# Fitting a nanobody to a Bacteroidota endonuclease domain-containing protein

This site on an endonuclease domain-containing protein from Bacteroidota poses a mixed chemical problem. Aromatic and methionine side chains lie among arginines, lysines and histidines, so a binder must cover nonpolar surface while accommodating charged and polar neighbours.

Target sequence: MNAYKRVLSFAREMRKNPTPAEKYFWGKVRNRQLDGKKFNRQFIMQHDEVMDVPHFFIADFYCHEHRLVVELDGGIHKQQADYDKIREEVLKEMGFSIIRFPNELVLGDWPTVERRLRSCWL

Starting nanobody: QVQLVESGGGSAQPGGSLRLSCAVSGSRSGLSSVGWFRQAPGKQRELVARILRDDGSTNYADSVKGRFTISRDNGWNTVYLQSNSLKPEDSAVYYCNVEYLSEDEEMILIYWGQGTQVTVSS

The predicted pose of the binder on its target:
Amino acid sequence: MNAYKRVLSFAREMRKNPTPAEKYFWGKVRNRQLDGKKFNRQFIMQHDEVMDVPHFFIADFYCHEHRLVVELDGGIHKQQADYDKIREEVLKEMGFSIIRFPNELVLGDWPTVERRLRSCWL
Amino acid sequence: QVQLVESGGGSAQPGGSLRLSCAVSGSRSGLSSVGWFRQAPGKQRELVARILRDDGSTNYADSVKGRFTISRDNGWNTVYLQSNSLKPEDSAVYYCNVEYLSEDEEMILIYWGQGTQVTVSS
């Protein structure tokens, strides 16, 4: 299975088996529920190709309209062994914004999460 | 294979103008945005200007608003940056960027040009 098919399969499988925080977050933002913004979950970002080998990040959530990557503690990005330590710097250099939330905040204080998300597009 | 080739860089006096061009060849379906970024030595690459394909909206860095204008031809095969009222702080390598959303909307693909140098004398 080539690298492209492998990452697609992995992202699709993770969408079928969300963590509790991921399920809650998705339930709050799906279907343009938050300020009409479209979010995707387990969104794949091919950021380069080295010697014909593509390299990918998988964002826990992504809002294309604002180039906003949302990462939850313990989400898929922390389990992606190849690229975890360069991830944030590469994404910022490419012009993406990144916001992180602890799982406990997502599950216990959604109003704070919502307010911080809104601050990214005021 | 998508390829981006920048041209139009060079030297300018303060207050001068340059028109940058980016030829896009080998284009594919799903174009979602075109843009210009720049990077000065020792600095992070920063967004200068972007056009979204869906609604034609533009976004500019605050430092260039009113001085720079992004545009494109009707076919999205050439992207332009008209850079007026140039200042020494505009000196950087300017990179063309295109982004494609995959047909399943699960992946974004990002391509960069090789860059063109802009130098504004102090």
């Amino acid at each position: 299975m080539n690298a492209y098919k492998r990452v697609l399969s992995f992202a699709r499988e993770m969408r079928k088996n969300p963590t509790p925080a991921e399920k809650y977050f998705w339930g709050k933002v799906r279907n343009r529920q938050l300020d009409g913004k479209k979010f995707n979950r387990q969104f794949i970002m091919q950021h380069d190709e080295v010697m014909d080998v593509p390299h990918f990040f998988i964002a826990d959530f992504y809002c294309h309209e604002h180039r906003l990557v949302v990462e939850l503690d313990g989400g898929i990005h922390k389990q992606q062994a190849d690229y975890d330590k360069i991830r944030e710097e590469v994404l910022k250099e490419m012009g993406f914004s990144i916001i992180r939330f602890p799982n406990e905040l997502v599950l216990g204080d959604w109003p704070t999460v919502e307010r911080r998300l809104r601050s990214c597009w005021l | 294979q998508v390829q981006l080739v920048e041209s139009g860089g060079g030297s300018a006096q303060p207050g001068g103008s340059l028109r940058l061009s980016c030829a896009v060849s080998g284009s594919r379906s799903g174009l979602s945005s075109v843009g210009w970024f720049r990077q000065a030595p020792g600095k992070q690459r920063e967004l200068v200007a972007r056009i979204l394909r869906d609604d034609g909206s533009t976004n500019y860095a605050d430092s260039v608003k009113g001085r720079f204008t992004i545009s494109r031809d009707n076919g999205w095969n050439t992207v332009y940056l008209q850079s007026n009222s140039l200042k020494p702080e505009d000196s950087a390598v300017y990179y063309c960027n295109v982004e494609y959303l995959s047909e399943d909307e699960e992946m974004i693909l990002i391509y960069w040009g090789q860059g063109t140098q802009v130098t504004v004398s102090s």

All structures and effects on binding here are computed rather than measured. Numbering is sequential along each chain and follows no antibody convention. Each variant is compared with the template, the best design so far, which at first is the starting nanobody.

## E106->P

In CDR3, binder E106 forms salt bridges with target R12 and R15 and a backbone hydrogen bond with target I44. Consider proline here: relative to the template, predicted affinity is greatly lowered.

The variant has no reliable pose, but proline lacks both the charge and the backbone NH, and either loss could matter. E106 stays.

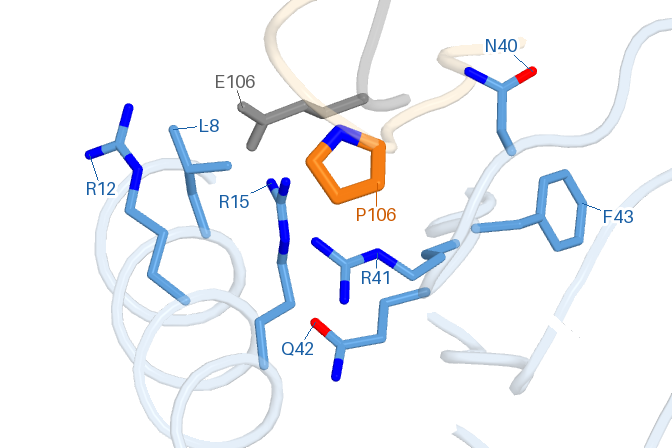
E106->P near target L8, R12, R15 and F43, with the old side chain gray, the new one orange and target residues blue. Dashes in these pictures mark polar contacts in a single prediction; the discussion ignores those that don't recur across predictions.

## I110->V

Binder I110, also in CDR3, rests against target M94 and F96. Following the swap to valine, the complex is predicted to be less stable.

The new contacts are uncertain. Valine is one carbon smaller and probably covers this nonpolar patch less fully, and the swap is dropped.

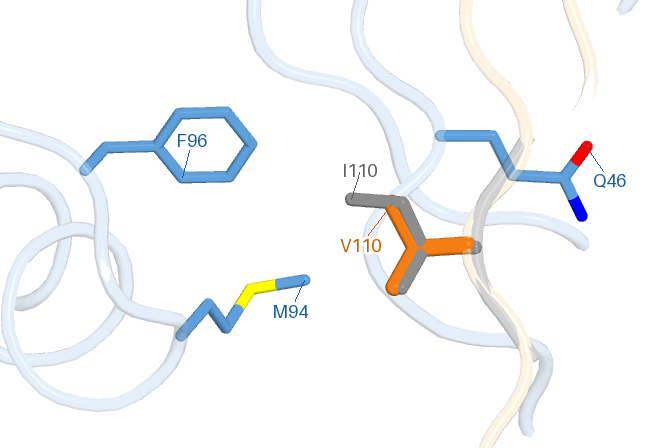
I110->V overlaid on the template's pose, with target Q46, M94 and F96.

## I110->T

Threonine now replaces the same isoleucine beside target M94 and F96. Our model suggests that this hinders recognition of the target.

No dependable pose emerges. Threonine is as short as valine, so lost nonpolar bulk could explain both results. The template keeps I110.

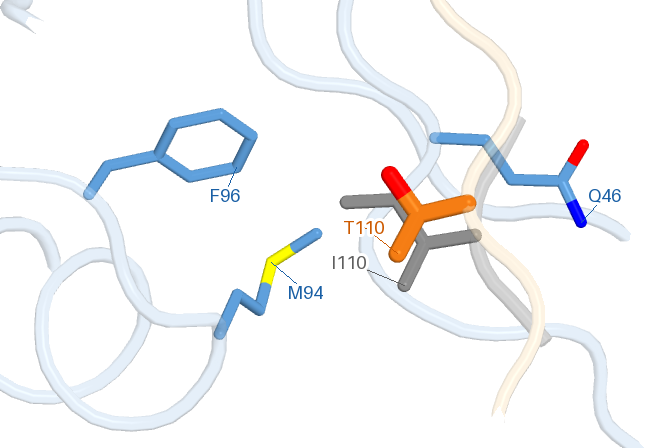
I110->T beside target Q46, M94 and F96.

## I108->D

CDR3 residue I108 touches target F43 and M45, while its backbone pairs with target I44 and Q46. The binder bearing aspartate is expected to engage the target far less tightly than the template does.

Its placement is unresolved, but burying a carboxylate against nonpolar side chains is likely to be costly. The swap is discarded.

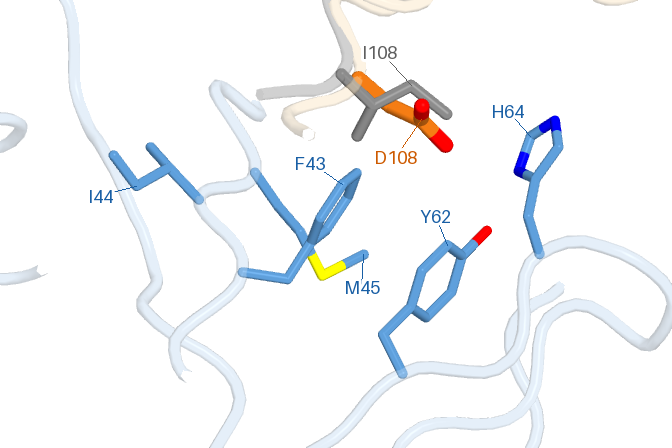
I108->D overlaid on the template's pose, with target F43, I44 and M45.

## M107->W

Binder M107, in CDR3, lies against target Y4 and I44. Carrying tryptophan here, the nanobody is predicted to be a weaker binder than the template.

There is no trustworthy pose to inspect. A large, rigid ring may fit poorly where flexible methionine can adapt. M107 stays.

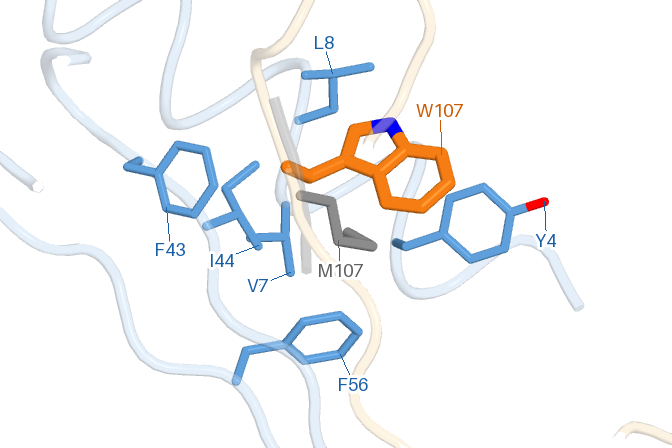
M107->W among target Y4, L8, I44 and F56.

## I108->Q

Glutamine replaces the binder isoleucine that contacts target F43 and M45. In the prediction, this swap makes the nanobody bind much worse.

The pose is again uncertain. Since neutral glutamine suffers as aspartate does, polarity seems a likelier cause than charge alone. The template is unchanged.

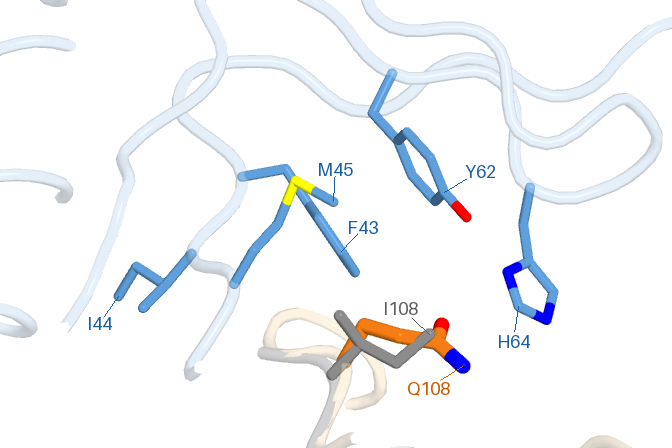
I108->Q overlaid on the template's pose, with target F43, I44 and M45.

## M107->I

Consider isoleucine in place of binder M107, the neighbour of target Y4 and I44. Computed affinity is lowered relative to the template.

No contacts can be assigned reliably. Isoleucine and tryptophan are both hydrophobic, which suggests that methionine's slender, unbranched shape matters. It is retained.

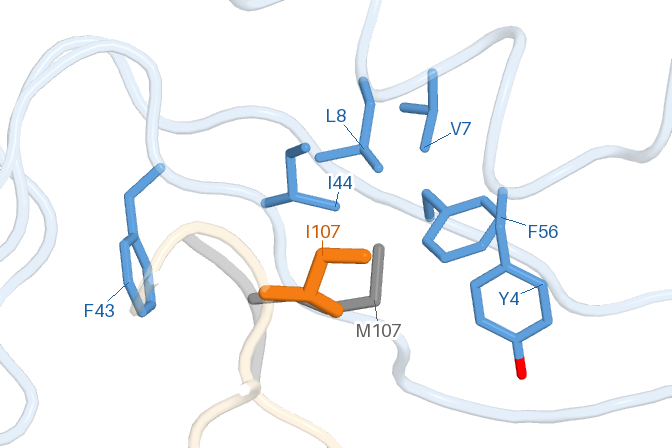
M107->I among target Y4, L8, I44 and F56.

## R50->K

In CDR2, binder R50 lies against target R67 despite their like charges. Following the swap to lysine, the modelled complex is less stable.

The geometry is unresolved. Lysine keeps the charge, so arginine's flat guanidinium group, with its extra reach and hydrogen bond donors, may be what counts. R50 stays.

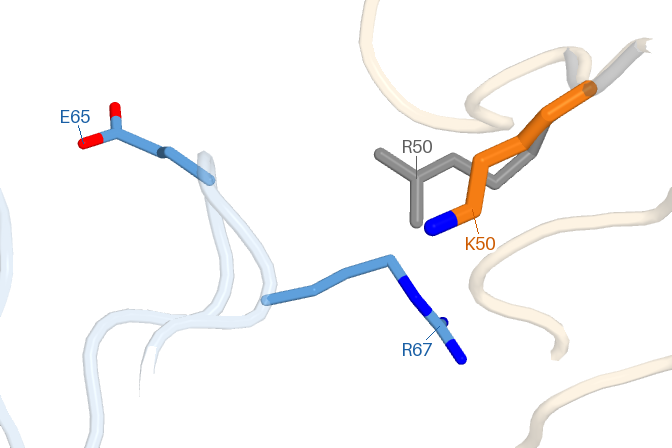
R50->K overlaid on the template's pose, with target E65 and R67.

## I108->L

Leucine moves the branch point of binder I108, the side chain touching target F43 and M45. Our model suggests that this enhances recognition of the target.

L108 keeps target F43 and the backbone bonds to I44 and Q46, and trades M45 for target H64 and F96. Branching farther from the backbone probably carries nonpolar bulk toward those rings. This variant becomes the template.

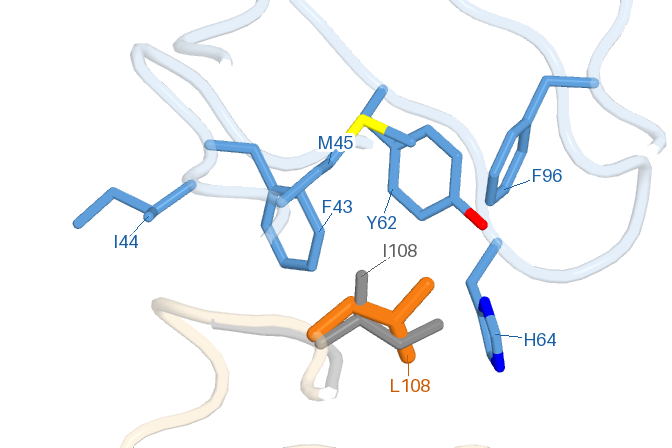
I108->L among target F43, M45, H64 and F96.

## L108->V

Binder L108 now reaches target F43, H64 and F96. The binder bearing valine instead is predicted to engage the target far less tightly.

No reliable pose is available, but valine is probably too short to span these rings. The position appears to need reach as well as hydrophobicity, and L108 is kept.

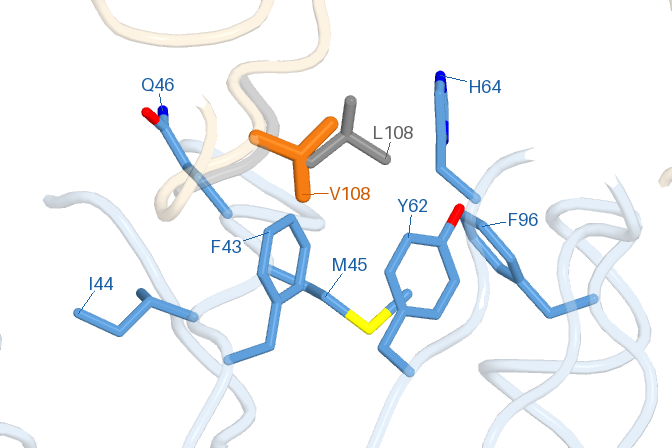
L108->V overlaid on the template's pose, with target F43, H64 and F96.

## E99->D

Binder E99, in CDR3, forms a salt bridge with target R67. Carrying the shorter aspartate, the nanobody is predicted to be a much stronger binder than the template.

D99 keeps the bridge and touches target H64. Binder R50 gains hydrogen bonds to the side chain of target H64 and the backbones of H64 and E65. Meanwhile binder F37, Q44 and M107 lose contact with target M94, E93 and L8, respectively. The shorter acid may let the nanobody settle closer to the target's H64 loop. D99 joins L108 in the template.

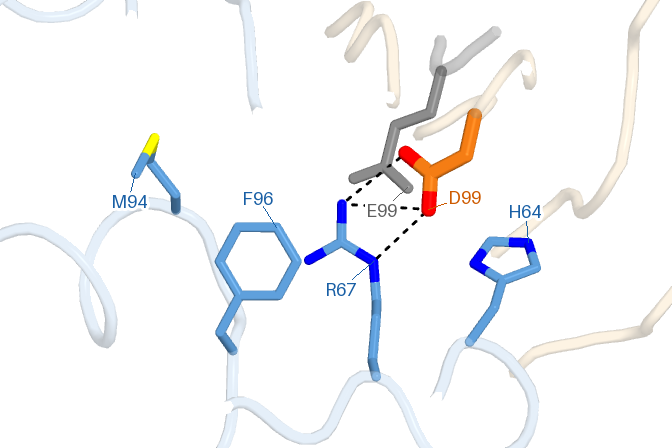
E99->D near target H64, R67, M94 and F96.

## S33->H

In CDR1, binder S33 only grazes target H64. Swapping it for histidine makes the nanobody bind worse in the prediction.

H33 touches and hydrogen bonds to target R67, and binder F37 and Q44 regain target M94 and E93. However, binder R50 loses its hydrogen bonds to target H64 and E65. The ring seems to gain its contacts at the expense of more valuable ones. S33 stays.

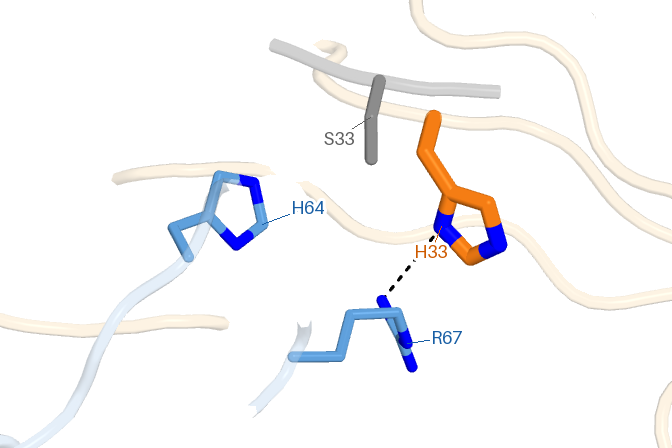
S33->H beside target H64 and R67.

## R50->L

Binder R50 hydrogen bonds to target H64 and E65 while sitting near positively charged target R67. Consider neutral leucine here: predicted affinity falls far below the template's.

L50 still touches R67 but cannot make those hydrogen bonds, and binder D99 loses target H64. These losses apparently outweigh any relief from repulsion and the nonpolar contacts gained elsewhere. Together with the lysine result, this points to a need for guanidinium. R50 is retained.

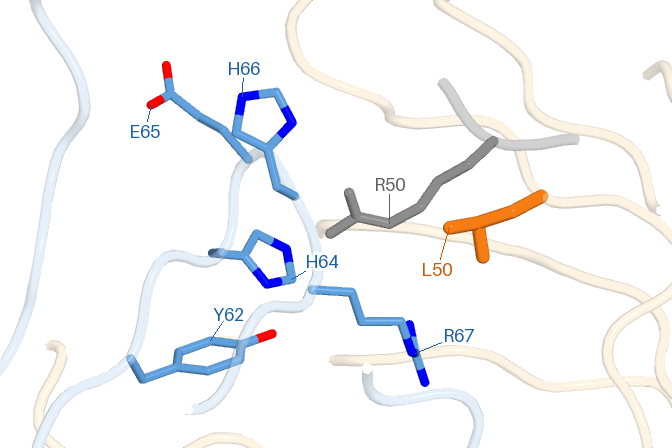
R50->L near target H64, E65 and R67.

## E105->Q

CDR3 residue E105 forms a salt bridge with target K38. Following the swap to glutamine, the modelled complex is about equally stable.

Q105 only brushes target K38 and F43. Binder D104 gains a hydrogen bond to target Y4 and binder L108 meets target M45, while some contacts with target H64 disappear. Either the bridge contributes little or these changes offset one another. The template keeps E105.

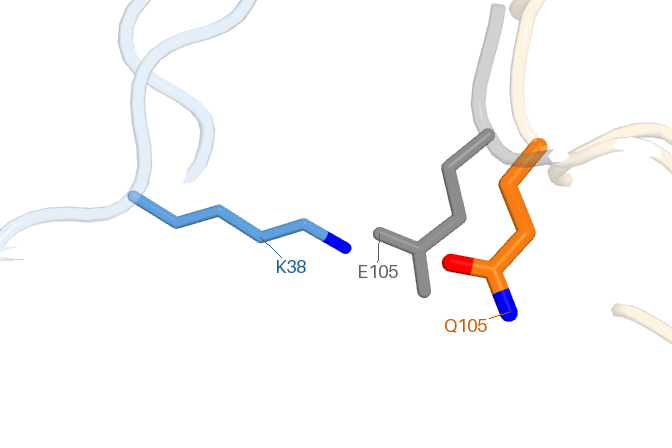
E105->Q beside target K38.

## E106->P with D99 and L108

In this template, binder E106 bridges to target R12 and R15, touches L8 and pairs with the backbone of I44. Our model suggests that proline hinders recognition of the target.

P106 keeps a backbone bond to I44 and touches target F43, but its salt bridges are gone. Binder E105 switches from target K38 to R12, which binder D104 releases. The penalty is milder than in the starting nanobody, perhaps because the rest of the interface now holds the pose. E106 stays.

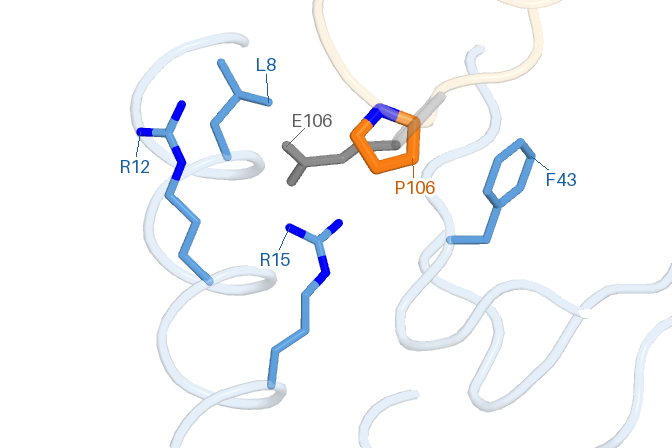
E106->P near target L8, R12, R15 and F43.

## D99->Y

Binder D99 touches target H64 and pairs with the charge of target R67. The binder bearing tyrosine is expected to engage the target far less tightly than the template does.

Y99 contacts target F96 and hydrogen bonds to the backbone of target M94, and binder S33 picks up a hydrogen bond to R67. Yet the salt bridge vanishes, as do binder R50's hydrogen bonds to target H64 and E65. A bulky, neutral ring probably disrupts the arrangement that a short acid supports. D99 is kept.

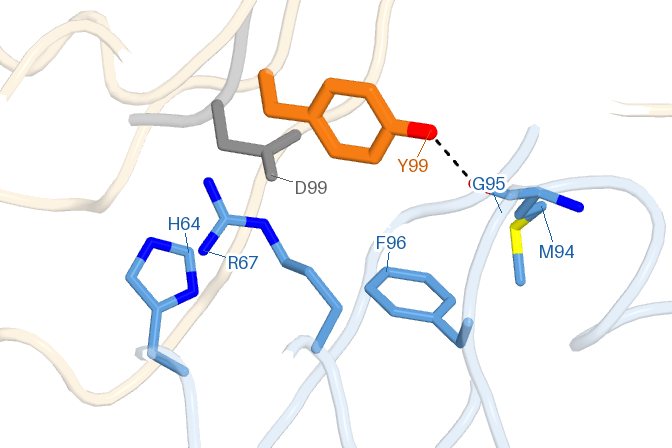
D99->Y near target H64, R67, M94 and F96.

## The resulting design

The best design carries I108->L and E99->D and is predicted to bind far better than the starting nanobody.

Final sequence: QVQLVESGGGSAQPGGSLRLSCAVSGSRSGLSSVGWFRQAPGKQRELVARILRDDGSTNYADSVKGRFTISRDNGWNTVYLQSNSLKPEDSAVYYCNVDYLSEDEEMLLIYWGQGTQVTVSS

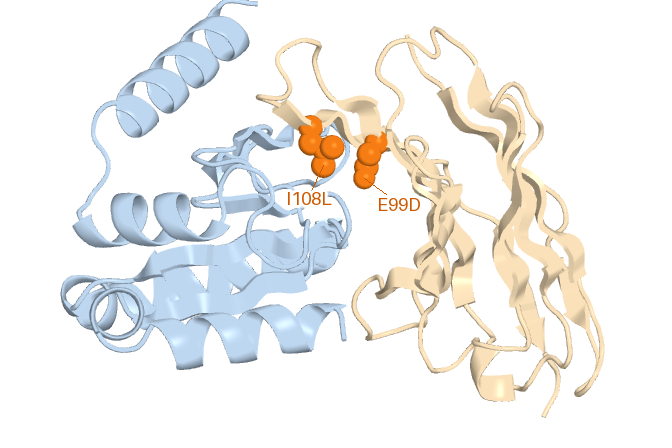
The final complex, with the target pale blue, the binder pale orange and the changed side chains, D99 and L108, as orange spheres.

## What this target wants from a binder

The predictions favor a CDR3 whose backbone pairs with the target strand at I44 and Q46, with closely fitted nonpolar side chains alongside. Among the residues tried, these are flexible methionine at binder position 107 against target Y4 and I44, leucine at 108 against target F43 and F96, and isoleucine at 110 against target F96.

Around this core, they favor a short acid at binder position 99 for target R67, arginine at 50 to hydrogen bond with target H64 and E65, and glutamate at 106 for target R12 and R15. The charge at binder position 105 appears dispensable.

They disfavor polar or undersized residues at binder position 108, shorter ones at 110, bulky or branched ones at 107, proline at 106, and lysine or leucine at 50. Rings at 33 or 99 also fare poorly: they make new contacts, but in both cases R50 loses its hydrogen bonds to the target loop.